# Shaping an antibody interface against PatD

The starting design is an antibody Fv, a paired heavy and light variable domain, and it has no reliably predicted place on its target, the heterocyst frequency control protein PatD from Nostocales. All structures and binding effects described here are computed, and none is measured.

Target sequence: MSVNLEIYQQFASLLNLFAEVLSGESIKHQELSQLFIELNQYFVTDIASLTNLNSSQQSYHTEMSKQLRLLELEITFLKGARKSETAQTRISNIKEKINTLSRYCQAMMNPNPTTDS

Starting design: VH: EVQLQESGPSLVKPSQTLSLTCSVTGDSVTRGRWSWIRKFPGNKLEYMGYINSDGDTAYHPSLKSRISITRDTSKNQYYLQLNSVTTEDTATYYCARLHLFYWGQGTSVTVSS VL: DIVLTQSPATLSVTPGDSVSLSCRASQSVSYDLHWYQQKSHESPRLLIKYALLRASGIPSRFSGSGSGTDFTLSINSVETEDFGMYFCQQSYSPPFTFGGGTKLEIK

Here is the predicted structure of the unmutated complex.
């Protein structure tokens, strides 16, 4: 693999920041949206620009892109939620997407011995 | 770990061109945003500019007419050229990668006749 | 260009004091505001990234807060190793810019 794996560690650090904000006692929707913007800009500029990828890596990048798009939608739905139950569902979905992206970053940094996926 | 090392002359005469090299290990200069920063006597920091993964540059407006940041992907290096220097360009010059916040050790450059 | 204005320019304190350093941006930089410490003859040391995030290895007495145009670096119970220069830097809009710095010195 010709891609610098450190970029995924940095993406994971941003995901951890996102998770930290979500677990804070006072989550402001504007702050959450702005953290997503920074996370997505990082992905587009520094990860999505990578071109020399094997098929497994291309699949992870495609899935990361999908998760980021879904994350954006869930944040939008959270901002529009009127009921506490609906808001908690959106927060749970957001957390799952963060966890999924974090798992992808770990997979990219520490390939399984059977690396085909 | 990404490592950056500046190299180049420590003394440059006024009106000459300052040329510095950043040698990068641990990552390709085609990935991320690769920067030059300088610290003046008196501890003021100036972000001079960067070159991104597509080779596009962004420069500080005060330097736009004099600065060039380029790269050589085969050597994994990127470069600073600063034209028509004066004694006001005396500074410690750093290369750095923005999103990871990695910095070189710095190289001191004096502009003096 | 986005101008970052740091205040105060100098802050004289006794070890054990808690302090706050201000960085104000001329326009919003979102959370793309980073804090560095620089001691004499050293490269800048990243303390806080993205306004809120302590960098790896930075003691918990350092914390960051704020967004948009107003940012604060807080040092709870200053230690003797904390004296030096502190800079904020924005990476939201190119060209990226630094603040003028705050000198933290012993009273």
């Amino acid at each position: 693999m010709s891609v610098n794996l450190e970029i995924y560690q940095q993406f994971a650090s941003l995901l951890n920041l996102f998770a930290e904000v979500l677990s804070g006692e006072s989550i402001k929707h504007q702050e959450l949206s702005q953290l997503f913007i920074e996370l997505n800009q990082y992905f587009v500029t520094d990860i999505a620009s990578l071109t020399n990828l094997n098929s497994s890596q291309q699949s992870y990048h495609t899935e990361m892109s999908k998760q980021l798009r879904l994350l954006e939608l869930e944040i939008t739905f959270l901002k529009g939620a009127r009921k506490s139950e609906t808001a908690q569902t959106r927060i749970s979905n957001i957390k799952e997407k963060i966890n999924t992206l974090s798992r992808y970053c770990q997979a990219m940094m520490n390939p399984n011995p059977t690396t085909d996926s | 770990e990404v490592q950056l090392q500046e190299s180049g002359p420590s003394l440059v005469k006024p009106s000459q061109t300052l040329s510095l090299t950043c040698s990068v290990t641990g990552d390709s200069v085609t990935r991320g945003r690769w920067s030059w920063i300088r610290k003046f006597p008196g501890n003021k920091l100036e972000y001079m500019g960067y070159i991104n993964s597509d080779g596009d540059t962004a420069y500080h407006p005060s330097l736009k007419s004099r600065i060039s940041i380029t790269r050589d992907t085969s050597k994994n290096q990127y470069y600073l050229q600063l034209n028509s220097v004066t004694t006001e360009d005396t500074a410690t010059y750093y290369c750095a990668r923005l999103h990871l916040f990695y910095w070189g050790q710095g190289t001191s450059v004096t502009v003096s006749s | 260009d986005i101008v970052l204005t740091q205040s105060p320019a100098t802050l004289s304190v006794t070890p054990g004091d808690s302090v706050s350093l201000s960085c104000r941006a001329s326009q919003s930089v979102s959370y793309d505001l980073h804090w560095y410490q620089q001691k004499s003859h050293e490269s800048p040391r990243l303390l806080i990234k993205y306004a809120l995030l302590r960098a790896s290895g930075i003691p918990s007495r350092f914390s960051g807060s704020g967004s948009g145009t107003d940012f604060t670096l807080s040092i709870n119970s200053v230690e003797t190793e904390d004296f030096g220069m502190y800079f904020c830097q924005q990476s939201y809009s190119p060209p990226f810019t630094f603040g003028g710095g705050t000198k933290l010195e012993i009273k």

Residues are numbered sequentially along each chain, without an antibody numbering scheme. Each round edits the parent, meaning the best design so far.

## Positions across the binding loops

Round 1 changes light serine 30 to methionine, light tyrosine 31 to asparagine and light leucine 53 to threonine. With the parent's position uncertain, none has a known target partner. Predicted affinity falls. The variant also lacks a dependable placement, so contacts cannot explain the loss.

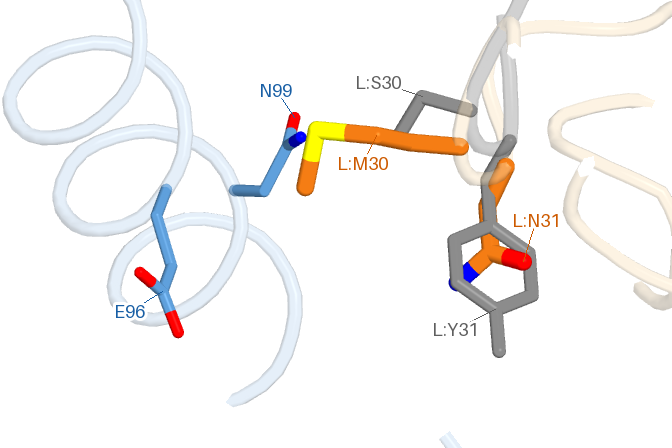
Light serine 30 to methionine and tyrosine 31 to asparagine near target Glu96 and Asn99, with old side chains gray, new ones orange and target residues blue. Throughout, dashed lines are the polar contacts of just the one model drawn; some don't hold up in repeat predictions, and the text doesn't count them.

Round 2 takes light serine 30 to aspartate, light leucine 52 to alanine and light proline 94 to alanine, one edit in each light loop. The set is predicted to be damaging. Adding a charge and trimming two nonpolar residues leaves the binding mode unresolved.

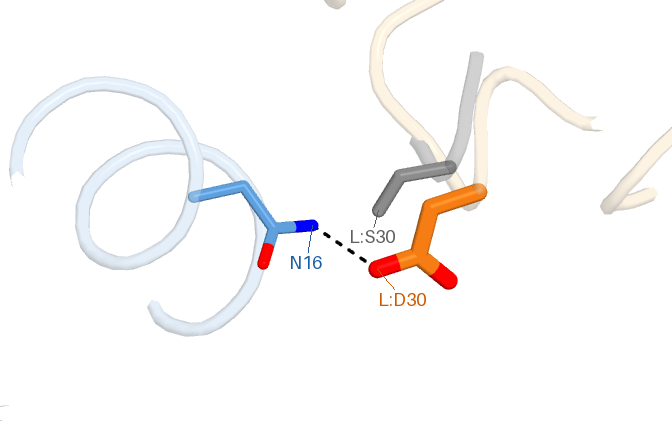
Light serine 30 to aspartate, with target Asn16.

Round 3 combines heavy arginine 31 to tryptophan, light serine 30 to glutamine and light tyrosine 92 to lysine. Predicted affinity falls. In effect, a positive charge and an aromatic ring trade chains, and still no definite interface forms.

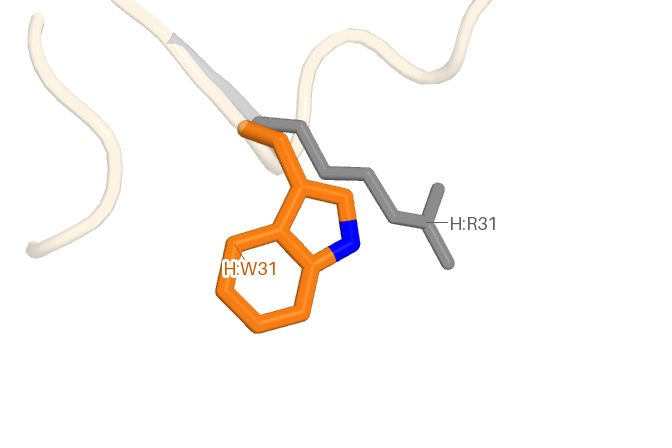
Heavy arginine 31 to tryptophan, with no target residue close enough to draw.

In round 4, the edits are heavy arginine 31 to phenylalanine, heavy leucine 100 to phenylalanine and light tyrosine 31 to leucine. Together they are predicted to be damaging. These more hydrophobic loops find no consistent site on the target.

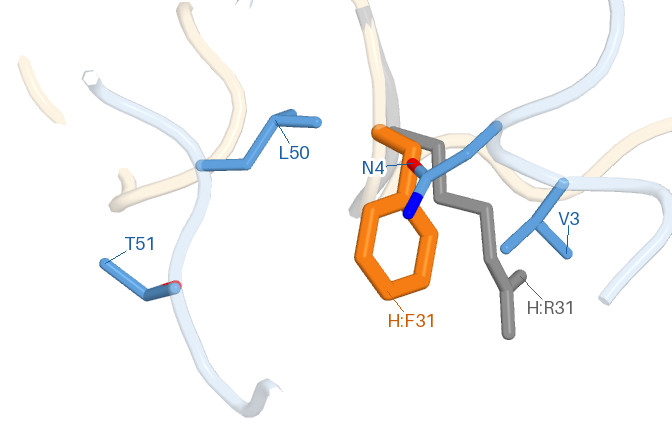
Heavy arginine 31 to phenylalanine, with target Val3, Asn4, Leu50 and Thr51.

Round 5 enlarges two residues, changing heavy leucine 100 to tryptophan and light serine 30 to isoleucine. The pair is predicted to be tolerated, with no clear gain. The orientation remains uncertain, and the parent stays.

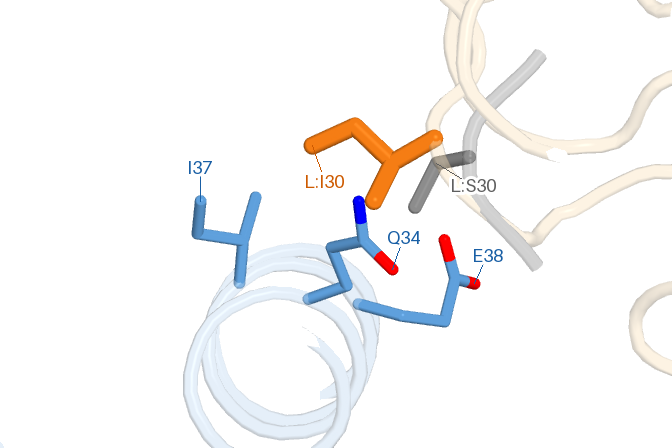
Light serine 30 to isoleucine, with target Gln34, Ile37 and Glu38.

Round 6 changes heavy leucine 100 to methionine, heavy tyrosine 102 to lysine and light leucine 52 to threonine. Predicted affinity falls, again without a trustworthy complex to show why. The starting design remains the parent.

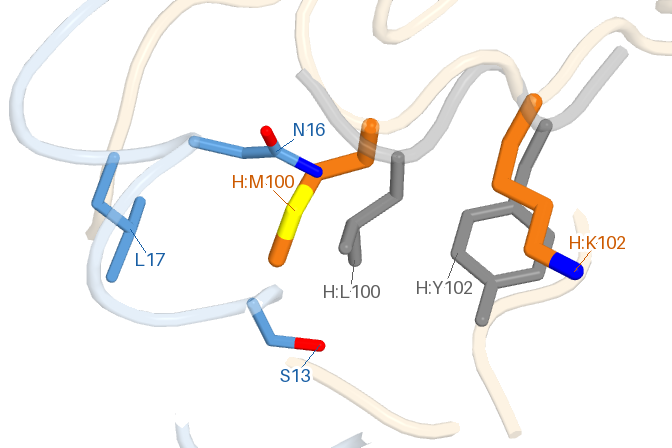
Heavy leucine 100 to methionine and tyrosine 102 to lysine, with target Ser13, Asn16 and Leu17.

## Heavy 31, light 32 and the center of the combining site

Round 7 replaces a charged residue in the first loop of each chain: heavy arginine 31 to asparagine and light aspartate 32 to leucine. Neither has an assignable contact in the parent. Predicted affinity rises sharply, and both edits are carried forward.

The antibody now takes up a well-defined position. Heavy Asn31 hydrogen-bonds to target Ser49 and rests against target Leu50, in a loop just beyond a helix. Light Leu32 lies against target Glu38. An aspartate there would probably repel the glutamate, whereas leucine can cover its carbon stem. Because the edits arrive together, their shares of the gain are unknown.

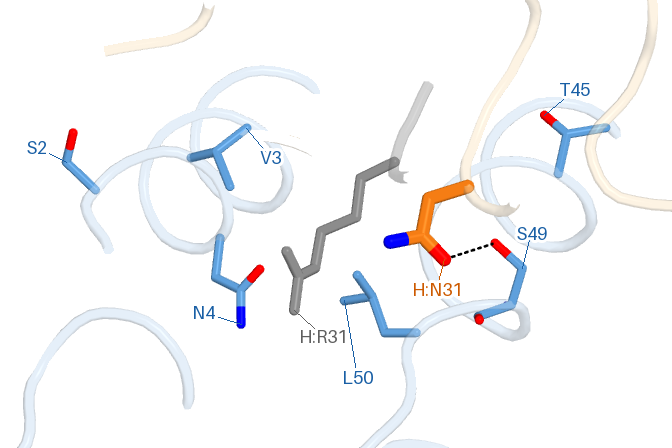
Heavy arginine 31 to asparagine, with target Val3, Thr45, Ser49 and Leu50.

Round 8 changes heavy alanine 58 to tyrosine, heavy histidine 99 to arginine and light leucine 53 to isoleucine. Heavy Ala58 has no lasting target contact, and light Leu53 leans on target Ser13. Heavy His99, in the third loop, hydrogen-bonds to target Glu38, lies against target Tyr42 and bonds through its backbone to target Gln10. The combination is predicted to be advantageous and becomes the parent.

Heavy Arg99 keeps the Gln10 and Tyr42 contacts, forms a salt bridge with Glu38, packs against target Gln41 and hydrogen-bonds to target Thr45. Its reach and positive charge plausibly suit this acidic helix, although it is not tested alone. Heavy Tyr58 finds no steady partner, and light Ile53 only grazes Ser13. Elsewhere, light Ser30 meets target Glu31, while heavy Arg33 loses a hydrogen bond to Gln41.

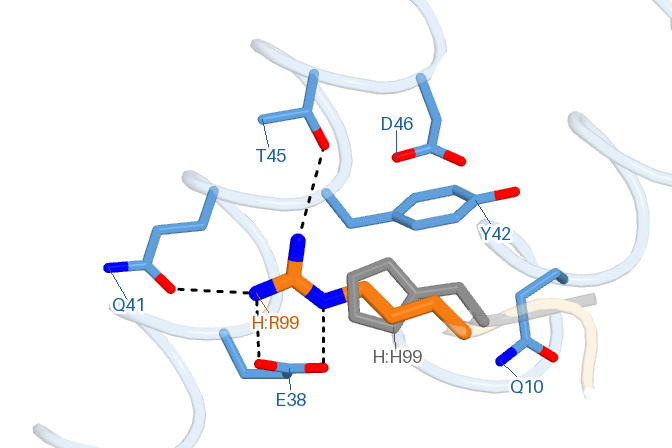
Heavy histidine 99 to arginine, with target Gln10, Glu38, Gln41, Tyr42, Thr45 and Asp46.

Round 9 makes the edits heavy leucine 98 to isoleucine, light leucine 32 to asparagine and light tyrosine 92 to valine. Heavy Leu98 has no regular partner, light Leu32 touches target Glu38, and light Tyr92 packs against target Gln34. The set is predicted to be tolerated but offers no clear gain, so it is not kept.

Heavy Ile98 stays out of contact, light Val92 still reaches Gln34, and light Tyr31 gains contact with target Glu31. Light Asn32 hydrogen-bonds to Glu38 while heavy Arg99 loses its salt bridge to that residue, so one interaction may simply replace another. Light position 32 appears to accept either a polar or a nonpolar uncharged side chain.

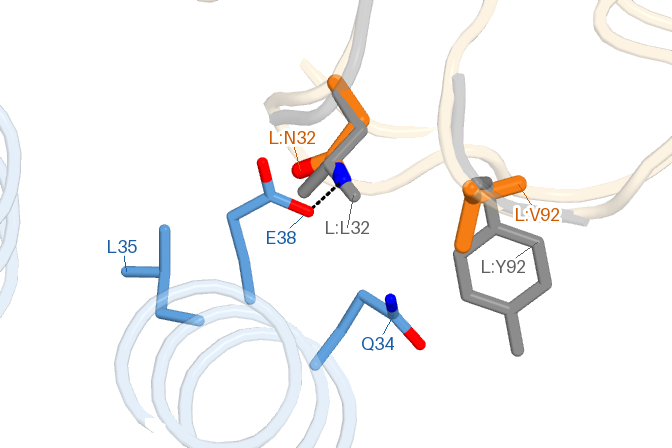
Light leucine 32 to asparagine and tyrosine 92 to valine, with target Gln34, Leu35 and Glu38.

## The second loops and light 92

Round 10 pairs heavy asparagine 52 to isoleucine with light leucine 52 to arginine. The asparagine only brushes target Thr45, as the leucine does target Leu17 and Glu20. Predicted affinity falls steeply.

The local chemistry looks favorable: heavy Ile52 packs against Thr45, and light Arg52 lies along Glu20 and forms a salt bridge with it. However, heavy Asp27 loses contact with target Val3, and light Ser30 with target Glu31. The antibody may sit less well overall, though these losses do not clearly account for so large a drop.

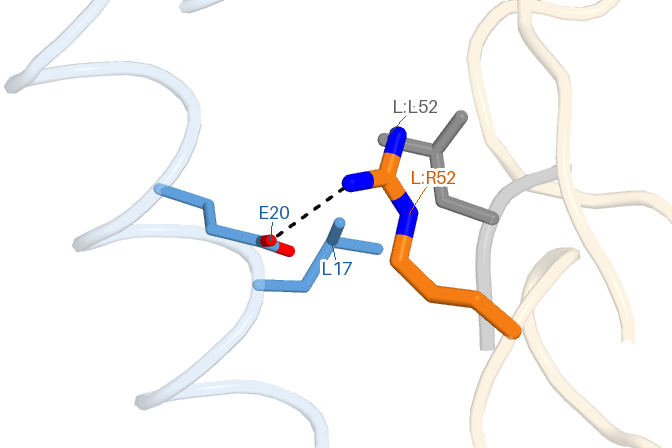
Light leucine 52 to arginine, with target Leu17 and Glu20.

Round 11 repeats heavy asparagine 52 to isoleucine, now with heavy glycine 55 to glutamate, at a position without steady target contact. Predicted affinity holds about level, and the parent is unchanged. Heavy Ile52 merely skims target Thr45 and heavy Glu55 gains no partner, while light Tyr31 picks up target Glu31. The edited positions seem to add little here.

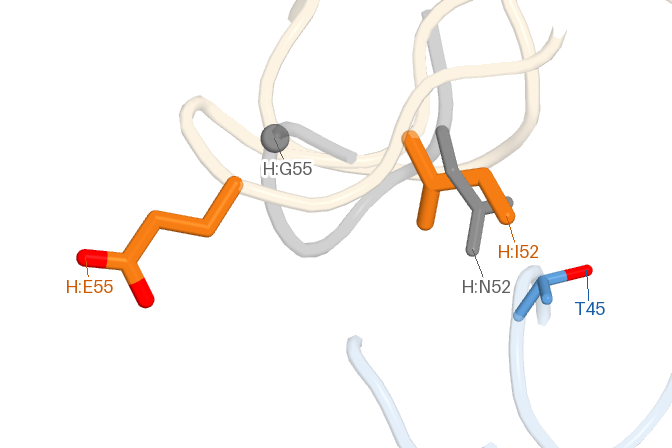
Heavy asparagine 52 to isoleucine and glycine 55 to glutamate, with target Thr45.

Round 12 again uses heavy asparagine 52 to isoleucine and light leucine 52 to arginine, adding light tyrosine 92 to alanine, which removes the ring lying against target Gln34. The trio is predicted to be advantageous, and all three edits enter the parent.

Heavy Ile52 packs against target Thr45, light Arg52 bridges to target Glu20, and light Ala92 scarcely reaches Gln34. The contacts with target Val3 and Glu31 survive this time. Only the alanine separates this variant from that of round 10, so it makes the difference in this background. Removing the ring may let the antibody accommodate its new contacts without losing old ones, but the contacts do not establish that mechanism.

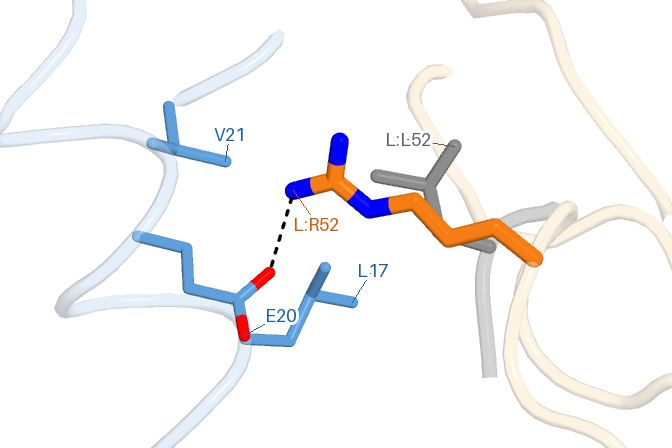
Light leucine 52 to arginine, with target Leu17, Glu20 and Val21.

## The loops facing target Gln10 and Asp46

Round 13 changes heavy asparagine 31 to leucine, heavy leucine 100 to alanine and light tyrosine 50 to phenylalanine. Heavy Asn31 hydrogen-bonds to target Ser49 and the backbone of target Asp46, and touches target Leu50. Heavy Leu100 covers target Ile7 and Gln10. Light Tyr50 hydrogen-bonds to Gln10 and packs against it and target Leu14 and Leu17. The edits are predicted to be severely damaging.

Heavy Leu31 retains only Leu50, heavy Ala100 loses its hold on the target, and light Phe50 keeps the two leucines but lets go of Gln10. Heavy Arg99 also loses its backbone bond to Gln10 and a salt bridge it makes to Asp46 in the parent, and heavy Val2 parts from target Val3. New contacts, including heavy Phe101 against Gln10, do not compensate. The combined loss of polar anchors and packing is the likely cause.

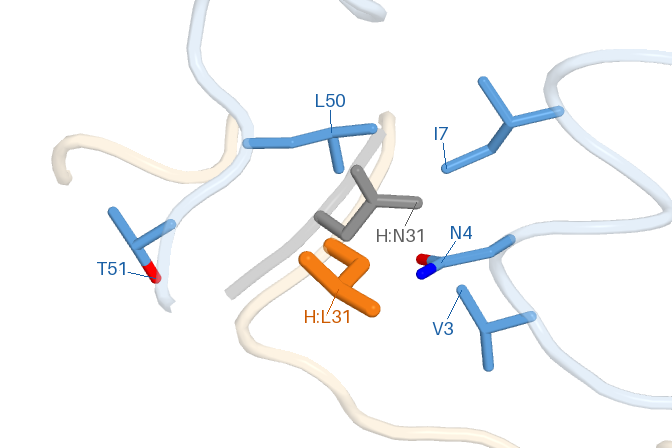
Heavy asparagine 31 to leucine, with target Val3, Asn4, Ile7, Leu50 and Thr51.

Round 14 takes heavy asparagine 31 to valine and heavy arginine 99 to leucine. In the parent, the asparagine bonds to target Asp46 and Ser49, and the arginine pairs with target Glu38 and Asp46. Predicted affinity falls drastically, and the complex no longer has a reliable geometry. Neither replacement side chain can form hydrogen bonds or salt bridges, which suggests that these polar groups together help fix the orientation.

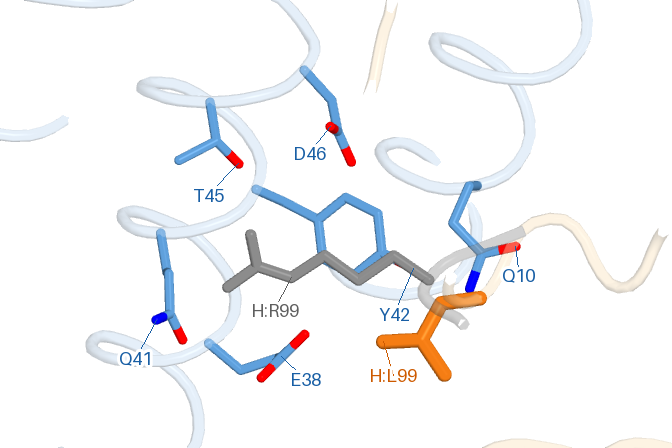
Heavy arginine 99 to leucine, with target Gln10, Glu38, Gln41, Tyr42, Thr45 and Asp46.

Round 15 combines heavy serine 53 to arginine, heavy tyrosine 102 to methionine and light valine 29 to glutamate. The serine hydrogen-bonds to the backbone of target Thr45, the tyrosine bonds to and packs against target Glu6, and the valine grazes target Gln34. Predicted affinity falls.

Heavy Arg53 bonds instead to the backbone of target Val44 and lies against target Ser49. Heavy Met102 hardly meets Glu6, and light Glu29 remains marginal. Heavy Asn31 loses target Leu50, and light Ser28 loses a hydrogen bond to Gln34. These losses probably outweigh the gains, which include a bond from heavy Arg99 to target Gln41.

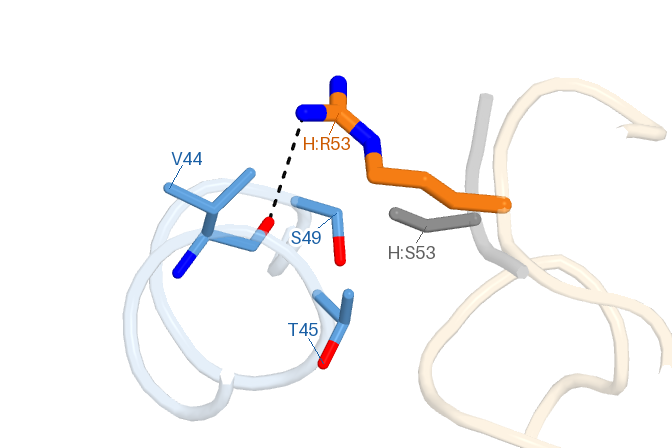
Heavy serine 53 to arginine, with target Val44, Thr45 and Ser49.

Round 16 changes heavy arginine 33 to isoleucine, heavy arginine 97 to phenylalanine and heavy arginine 99 to methionine. Heavy Arg33 lightly touches target Gln41 and Asp46, heavy Arg97 forms a salt bridge with Asp46, and heavy Arg99 pairs with both Asp46 and target Glu38. The set is predicted to be highly damaging.

The antibody adopts a different pose, with heavy Ile33 against target Arg69, Leu70 and Leu73, heavy Phe97 against target Lys66, and heavy Met99 against Arg69 and Leu73. Stripping out the positive charges likely removes its match to the acidic site, and the new packing is a poor substitute.

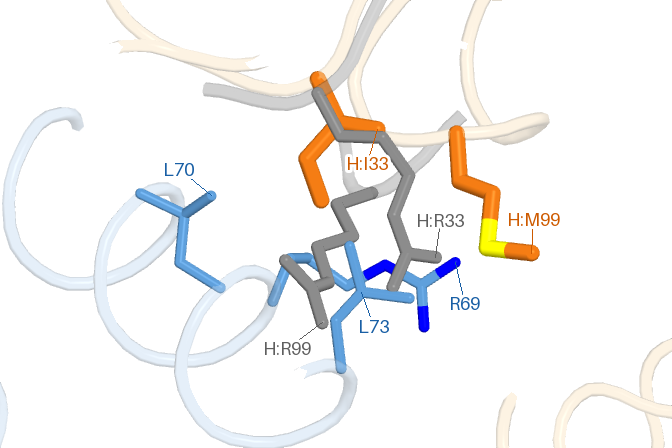
Heavy arginine 99 to methionine and arginine 33 to isoleucine, with target Arg69, Leu70 and Leu73.

## The assembled interface

The best design overall comes from round 12, with a confidently modelled interface and predicted affinity far above that of the start. Its edits leave Asn31, Ile52, Tyr58 and Arg99 in the heavy chain, and Leu32, Arg52, Ile53 and Ala92 in the light chain.

Final design: VH: EVQLQESGPSLVKPSQTLSLTCSVTGDSVTNGRWSWIRKFPGNKLEYMGYIISDGDTYYHPSLKSRISITRDTSKNQYYLQLNSVTTEDTATYYCARLRLFYWGQGTSVTVSS VL: DIVLTQSPATLSVTPGDSVSLSCRASQSVSYLLHWYQQKSHESPRLLIKYARIRASGIPSRFSGSGSGTDFTLSINSVETEDFGMYFCQQSASPPFTFGGGTKLEIK

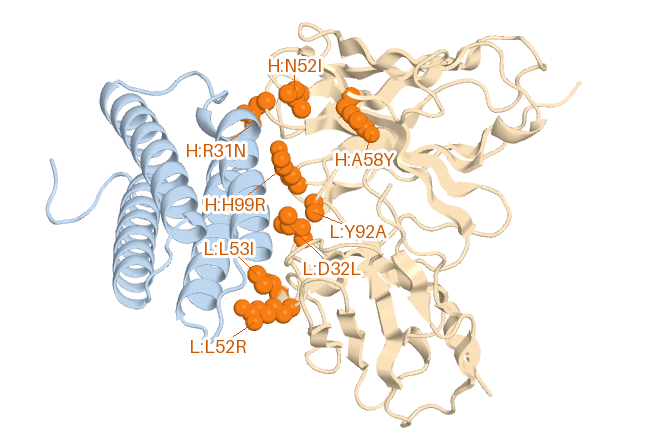
The whole final complex, with the target pale blue, the binder pale orange and side chains that differ from the start as orange spheres.

The predictions favor a binder that meets PatD's acidic helical face with positive charge and well-placed hydrogen bonds. Arginines at heavy 97 and 99 serve target Asp46 and Glu38, and an uncharged residue at light 32 sits beside Glu38. A compact amide at heavy 31 suits target Ser49 and the Asp46 backbone, while heavy Gly32, Ile52 and Ser53 gather around target Thr45.

On the target's first helix, the models favor tyrosines that both pack and hydrogen-bond: light Tyr50 at Gln10, Leu14 and Leu17, and heavy Tyr102 at Glu6. Heavy Leu100 supplies nonpolar cover for target Ile7, light Tyr31 does so for target Leu17 and Val21, and light Ser28 and Ser30 hold target Gln34 and Glu31. Light Arg52 pairs with target Glu20, but is favored only in the design that also has alanine at light 92.

Since edits come in groups, most single-position preferences remain inferences. The predictions argue against hydrophobic replacements for heavy Asn31 and the central arginines, against a negative charge facing target Glu38, and against judging an attractive new contact without checking what the rest of the interface loses.